Interviewer: The target is a cytosolic fatty-acid binding proteins domain-containing protein from Spiruromorpha, and the sequence here may be one domain of it. The binder is a 76-residue minibinder.
Target sequence: MKLNFSWLSSLLLLTLPYVLPTNFKKLPSVFFGKYTLKKSINLDEYLTARGYKWFTRRLILIASVTKIIREAASGLPSRYDMETLTWKKNVLYTDFTLGTSFLSSHLEDGLFNVTIDICEDGTVMTENVIRLENPEDNEMFRYTREDDYLIMRTTWKGVNAAGFYRKVCSYDRNNYAEFC
Starting binder sequence: QKEGRYTNQEVIEILEEFDAEVKALIADGALTDEQQAAIFERLARLLQNVPDPEDEEVRAAFLRLVERVEDSPDDQ
What does the site on the target look like?

Designer: It has a greasy, aromatic side and a polar, positively charged one. Target helices supply Trp54, Phe55, Thr56, Arg58, Leu59 and Ile62. Nearby strands and loops add Lys53, Ala63, Ser64, Val65, Thr66, Leu85, Thr86, Trp87, Lys88, Lys89 and Asn90. The binder covers this with its helices 2 and 3 and the loop between them. Its Phe40, Leu43 and Val66 meet Phe55, Phe62 and Leu63 meet Trp87, Arg59 hydrogen-bonds around Trp87, and Glu70 holds Lys53 and Thr56.

Interviewer: How far can we trust what follows?

Designer: Structures and outcomes alike are computed, not measured: a model scores predicted interfaces. Whether any candidate really binds is unknown. Each candidate is compared with the current lead, and its change is carried forward only if it ranks better.

Interviewer: Start with the binder's loop, at Glu54Tyr. When comparing with the starting design, has predicted binding improved?

Designer: Yes, predicted binding has improved, so Tyr54 is carried forward. Glu54 only touches the target's Asn90. Tyr54 instead packs against Ser64, Thr66, Leu85 and Thr86, and its side chain hydrogen-bonds with Ser64 and Thr66. Probably the larger aromatic side chain, still able to hydrogen-bond, suits this mixed surface better.

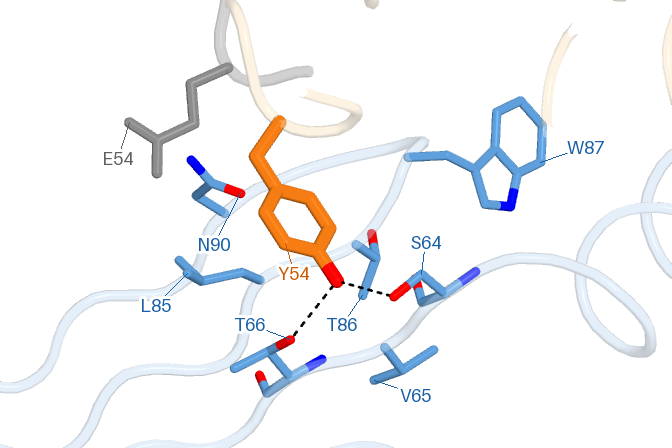
Glu54Tyr beside target residues Ser64, Val65, Thr66, Leu85, Thr86, Trp87 and Asn90, with the old side chain gray, the new one orange and the target blue. In every panel, a dashed line is a polar contact in that particular model; a bond that most other predictions lack is treated as absent in the text.

Interviewer: Next is Arg59Tyr, on helix 3. Does this candidate outperform the current lead in the predictions?

Designer: No, it is predicted to underperform, and Arg59 stays. Arg59 hydrogen-bonds with the backbone of Thr86 and Trp87 and with Asn90, and lies along Trp87, Lys88 and Lys89. Tyr59 keeps only Lys88. Tyr54 shifts towards Trp87, which doesn't seem to compensate for the lost polar contacts.

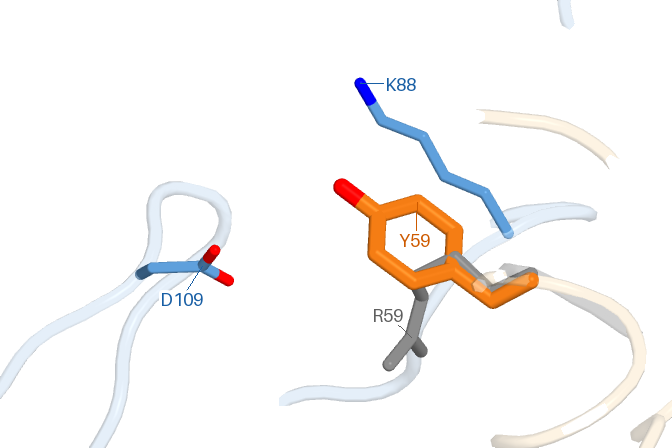
Arg59Tyr near target residues Lys88 and Asp109, with the old binder laid onto the new pose.

Interviewer: Leu63Gln is also on helix 3. Would one anticipate weaker binding than the current lead's?

Designer: Yes, weaker binding is anticipated by the model, so Leu63 stays. Leu63 rests on the target's Trp87 and Lys88, whereas Gln63 keeps Lys88 and loses Trp87. A likely reason is that a polar side chain is a poorer partner for that large aromatic surface.

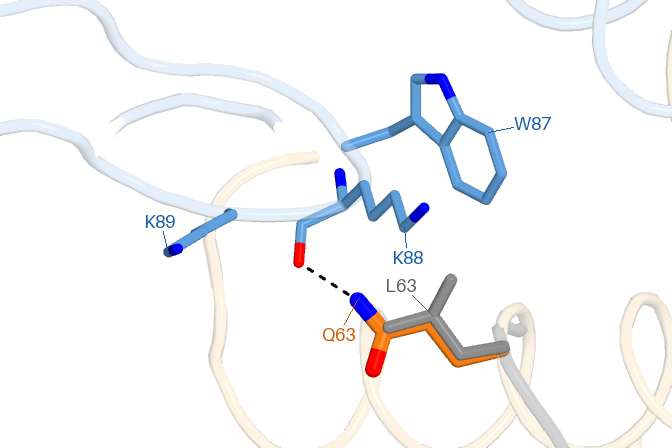
Leu63Gln beside target residues Trp87, Lys88 and Lys89.

Interviewer: Further along helix 3, if we make Glu70Lys, do we lose affinity?

Designer: Yes, predicted affinity falls, and Glu70 is retained. Its side chain hydrogen-bonds with Thr56, including that residue's backbone, and it packs against Lys53 and Phe55. Lys70 merely grazes Thr56. Swapping a negative charge for a positive one beside the target's Lys53 is plausibly unfavorable.

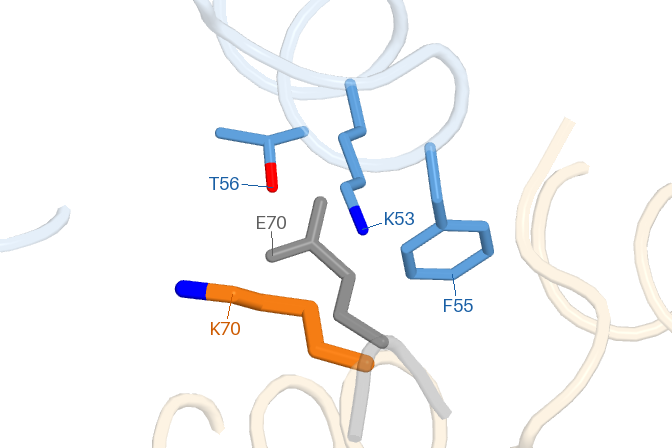
Glu70Lys beside target residues Lys53, Phe55 and Thr56.

Interviewer: And Glu70Arg at the same position: is predicted binding improved over the current lead?

Designer: No, predicted binding has declined, and by a large margin, so Glu70 stays again. Arg70 also keeps no more than a glancing touch on Thr56, and the binder's Gln36 loses its contacts with the target's Trp54. The charge argument made for Lys70 fits here too.

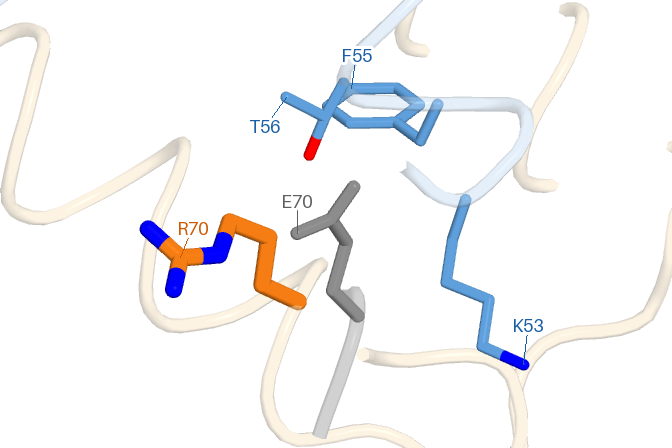
Glu70Arg beside target residues Lys53, Phe55 and Thr56.

Interviewer: Asp71Lys changes the neighboring residue. Does it outperform the current lead?

Designer: No, the two are predicted to perform about alike, and Asp71 remains. Asp71 forms a salt bridge with the target's Lys53 in the starting design, but in the current lead it only skims that residue. Lys71 has no lasting contact. Little is there to lose, which may be why little changes.

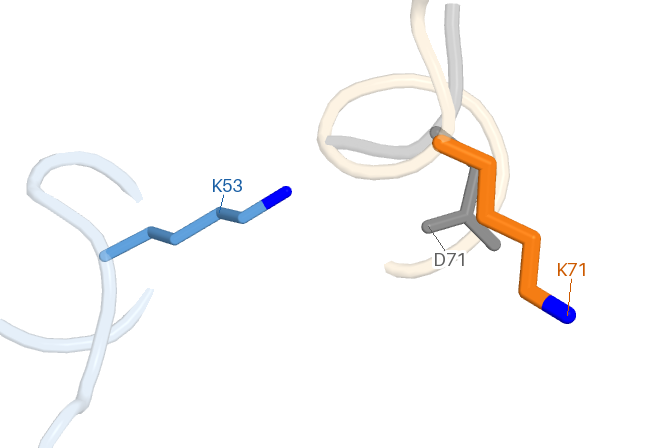
Asp71Lys near target residue Lys53.

Interviewer: Back in the loop, consider Tyr54Leu. Would one anticipate weaker binding than the current lead's?

Designer: No, roughly comparable binding is anticipated by the model, so Tyr54 is kept. Leu54 gives up the hydrogen bonds with Ser64 and Thr66 and the packing around them, but settles against Trp87. That greasy contact may offset the loss.

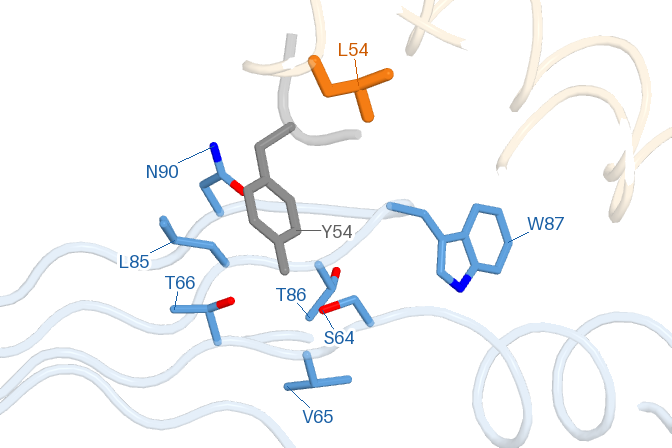
Tyr54Leu beside target residues Ser64, Val65, Thr66, Leu85, Thr86, Trp87 and Asn90.

Interviewer: On helix 2, if we make Phe40Trp, do we lose affinity?

Designer: No, we gain it, according to the predictions, and Trp40 joins Tyr54 in the current lead. Phe40 packs against the target's Phe55, Arg58 and Leu59. Trp40 keeps all three and adds Trp54 and Ile62. The larger aromatic surface probably covers more of this greasy patch.

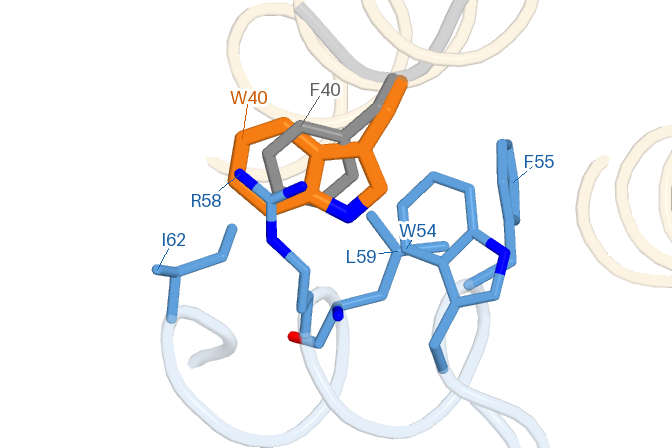
Phe40Trp beside target residues Trp54, Phe55, Arg58, Leu59 and Ile62.

Interviewer: Asp71Glu keeps the charge but lengthens the side chain. Is predicted binding improved over the current lead?

Designer: No, predicted binding has declined, and Asp71 stays. Neither Asp71 nor Glu71 holds a lasting contact with the target here, so the contacts don't explain the result.

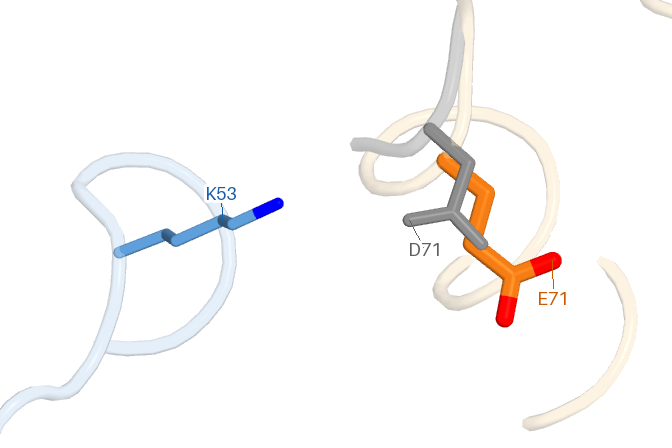
Asp71Glu near target residue Lys53.

Interviewer: Leu43His is on helix 2. Does it outperform the current lead?

Designer: No, it is predicted to underperform, so Leu43 stays. Leu43 packs against the target's Phe55, while His43 finds no stable partner. Nearby, Ile39 loses Phe55, and Leu47 loses Ala63 and Trp87; Leu65 gains Phe55. A more polar side chain probably fits poorly in this greasy stretch.

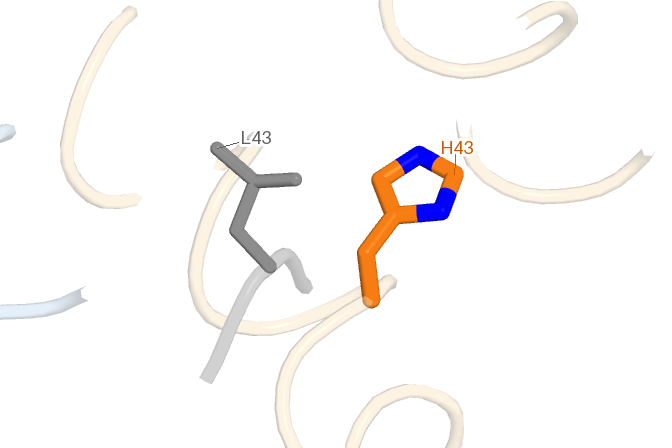
Leu43His with the old binder laid onto the new pose, where no target residue is close enough to be drawn.

Interviewer: Tyr54Phe removes just the hydroxyl. Would one anticipate weaker binding than the current lead's?

Designer: Yes, weaker binding is anticipated by the model, and Tyr54 stays. In this lead Tyr54 packs only on Thr86, and Phe54 moves to Trp87 instead. The lost hydroxyl may matter, but no hydrogen bond is modelled for Tyr54 in this lead, so the contacts leave the drop largely unexplained.

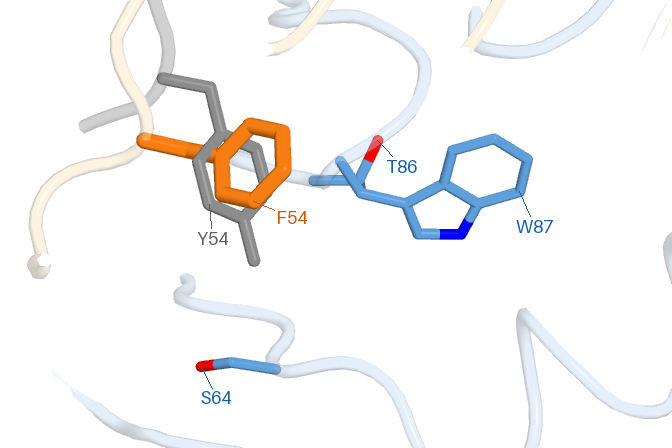
Tyr54Phe beside target residues Ser64, Thr86 and Trp87.

Interviewer: Position 59 again, this time Arg59Gln. If we make it, do we lose affinity?

Designer: No, we gain it, and the predicted gain is large. Gln59 is carried forward alongside Tyr54 and Trp40. It retains Arg59's packing on Trp87, Lys88 and Lys89 and its hydrogen bonds with Asn90 and the Thr86 backbone, losing only the one with the Trp87 backbone. Tyr54 also gains hydrogen bonds with Thr66 and Asn90. One likely benefit is keeping polar contacts without placing a positive charge beside two lysines.

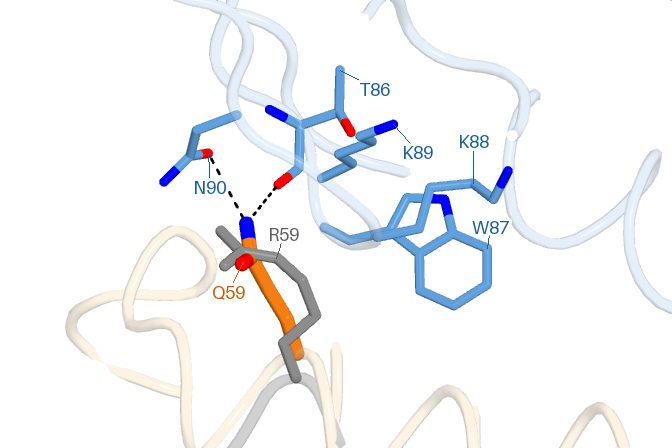
Arg59Gln beside target residues Thr86, Trp87, Lys88, Lys89 and Asn90.

Interviewer: Phe62Ile is on helix 3. Is predicted binding improved over the current lead?

Designer: No, predicted binding has declined sharply, so Phe62 stays. Both side chains pack on the target's Trp87, but Ile62 lacks the aromatic ring, which may make it a poorer partner there. Elsewhere, Trp40 loses its hydrogen bond with the Phe55 backbone, and Gln36 loses Trp54.

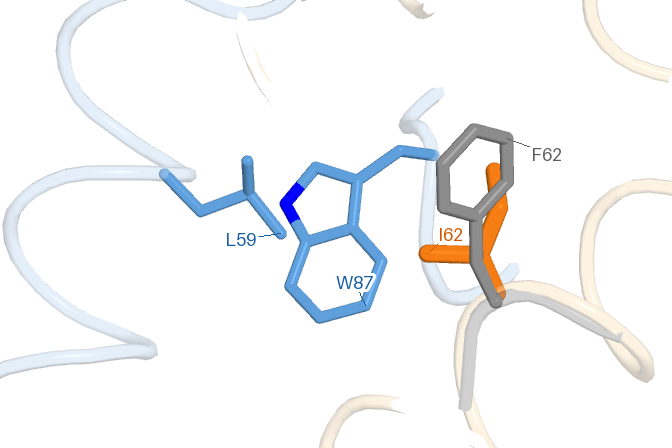
Phe62Ile beside target residues Leu59 and Trp87.

Interviewer: Does Glu67Arg, also on helix 3, outperform the current lead?

Designer: No, they are predicted to perform about alike, and Glu67 stays. Glu67 has no lasting contact with the target, and Arg67 just brushes Asp109. The charges are opposite, but so slight a touch probably adds little.

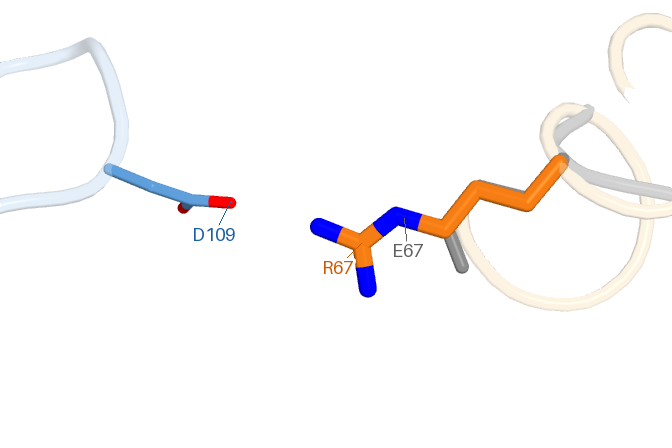
Glu67Arg near target residue Asp109.

Interviewer: Turning to helix 2, would one anticipate weaker binding from Gln36Lys than from the current lead?

Designer: No, about the same binding is anticipated by the model, and Gln36 stays. Both Gln36 and Lys36 pack against the target's Trp54, so keeping that contact probably matters more than which of the two provides it.

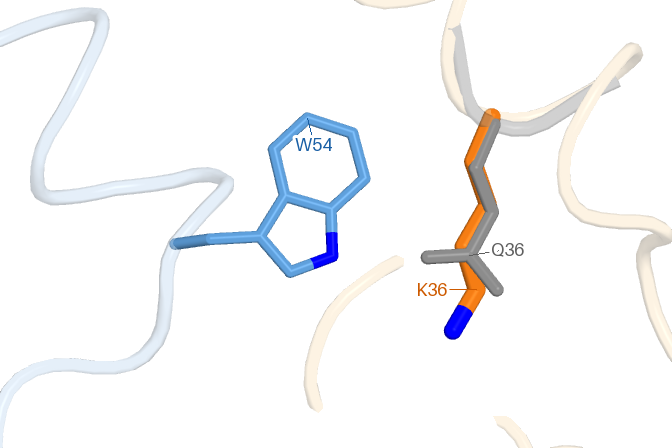
Gln36Lys beside target residue Trp54.

Interviewer: If we make Gln59Asp, do we lose affinity?

Designer: Yes, predicted affinity falls by a wide margin, and Gln59 stays. Gln59 has the hydrogen bonds and packing described earlier; for Asp59 the model settles on no reliable placement. Its shorter side chain may reach less well. Its negative charge, despite the nearby lysines, brings no predicted benefit.

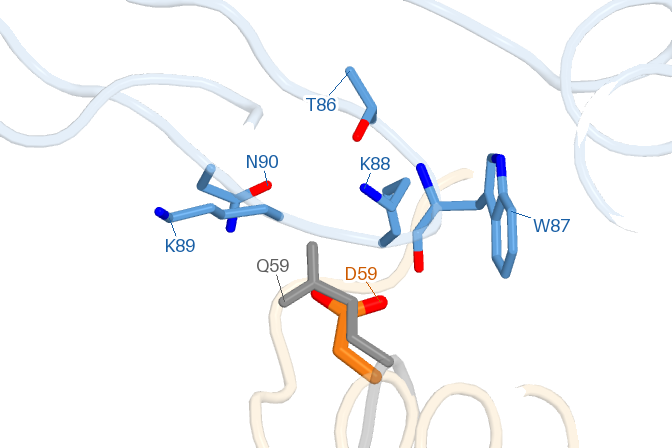
Gln59Asp, laid onto the earlier design's pose, near target residues Thr86, Trp87, Lys88, Lys89 and Asn90.

Interviewer: Asp75Glu sits near the binder's end. Is predicted binding improved over the current lead?

Designer: No, predicted binding is about on a par, and Asp75 stays. Neither side chain has a lasting contact with the target, and the charge is unchanged, so a small effect is unsurprising.

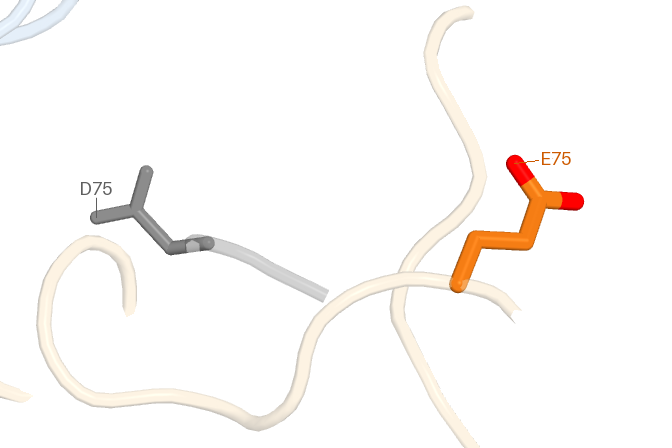
Asp75Glu with the old binder laid onto the new pose, where no target residue is close enough to be drawn.

Interviewer: Take Tyr54Leu again, now with Trp40 and Gln59 present. Does it outperform the current lead?

Designer: No, it is predicted to underperform this time, and Tyr54 stays. Tyr54 now packs on Ser64, Thr66, Leu85 and Thr86, and its side chain hydrogen-bonds with Thr66 and the Val65 backbone. Its own backbone also bonds with Asn90. Leu54 trades all this for Trp87. With more polar contacts to lose than before, the swap plausibly costs more.

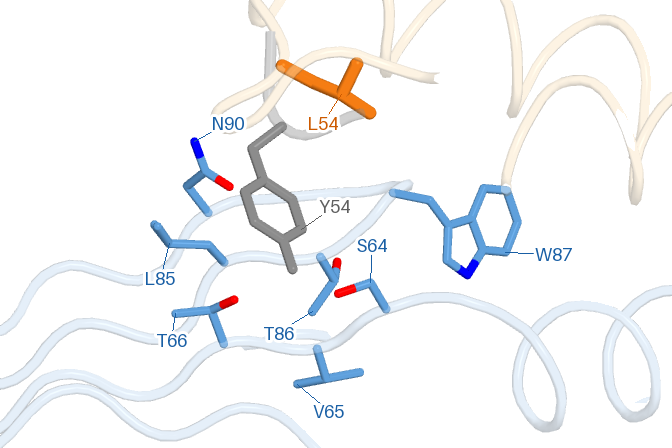
Tyr54Leu, with Trp40 and Gln59 present, beside target residues Ser64, Val65, Thr66, Leu85, Thr86, Trp87 and Asn90.

Interviewer: So which design ends up ranked best?

Designer: The one combining Glu54Tyr, Phe40Trp and Arg59Gln. Its predicted binding is far better than the starting design's, and its modelled interface is confident.
Final binder sequence: QKEGRYTNQEVIEILEEFDAEVKALIADGALTDEQQAAIWERLARLLQNVPDPYDEEVQAAFLRLVERVEDSPDDQ

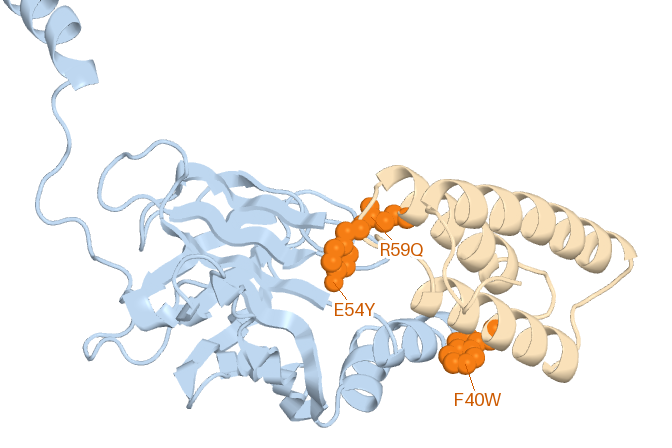
The whole final complex, with the target pale blue, the binder pale orange and the side chains that differ from the start shown as orange spheres.

Interviewer: What does this target want from a binder?

Designer: The predictions favor a greasy, partly aromatic core with well-placed polar groups around it. At position 40, a large aromatic side chain suits the patch around Trp54, Phe55 and Leu59, with Trp ahead of Phe. Leu43 and Leu63 are better left greasy, since the polar replacements tried there rank worse. Phe62 appears to need its ring against Trp87.

Interviewer: And the polar positions?

Designer: Position 59 favors Gln, an uncharged side chain that hydrogen-bonds beside Lys88 and Lys89; Arg ranks lower, and Tyr and Asp do poorly. Position 70 wants Glu by Lys53 and Thr56, and positive charge there is best avoided. Tyr is the safest choice at 54, though Leu matches it in one earlier lead. Position 36 accepts Gln or Lys against Trp54.

Interviewer: Where is there more freedom?

Designer: The single changes tried at 67 and 75 make little predicted difference. Position 71 is less clear: Lys is tolerated, yet Glu ranks worse without a visible reason, so keeping Asp is the cautious choice.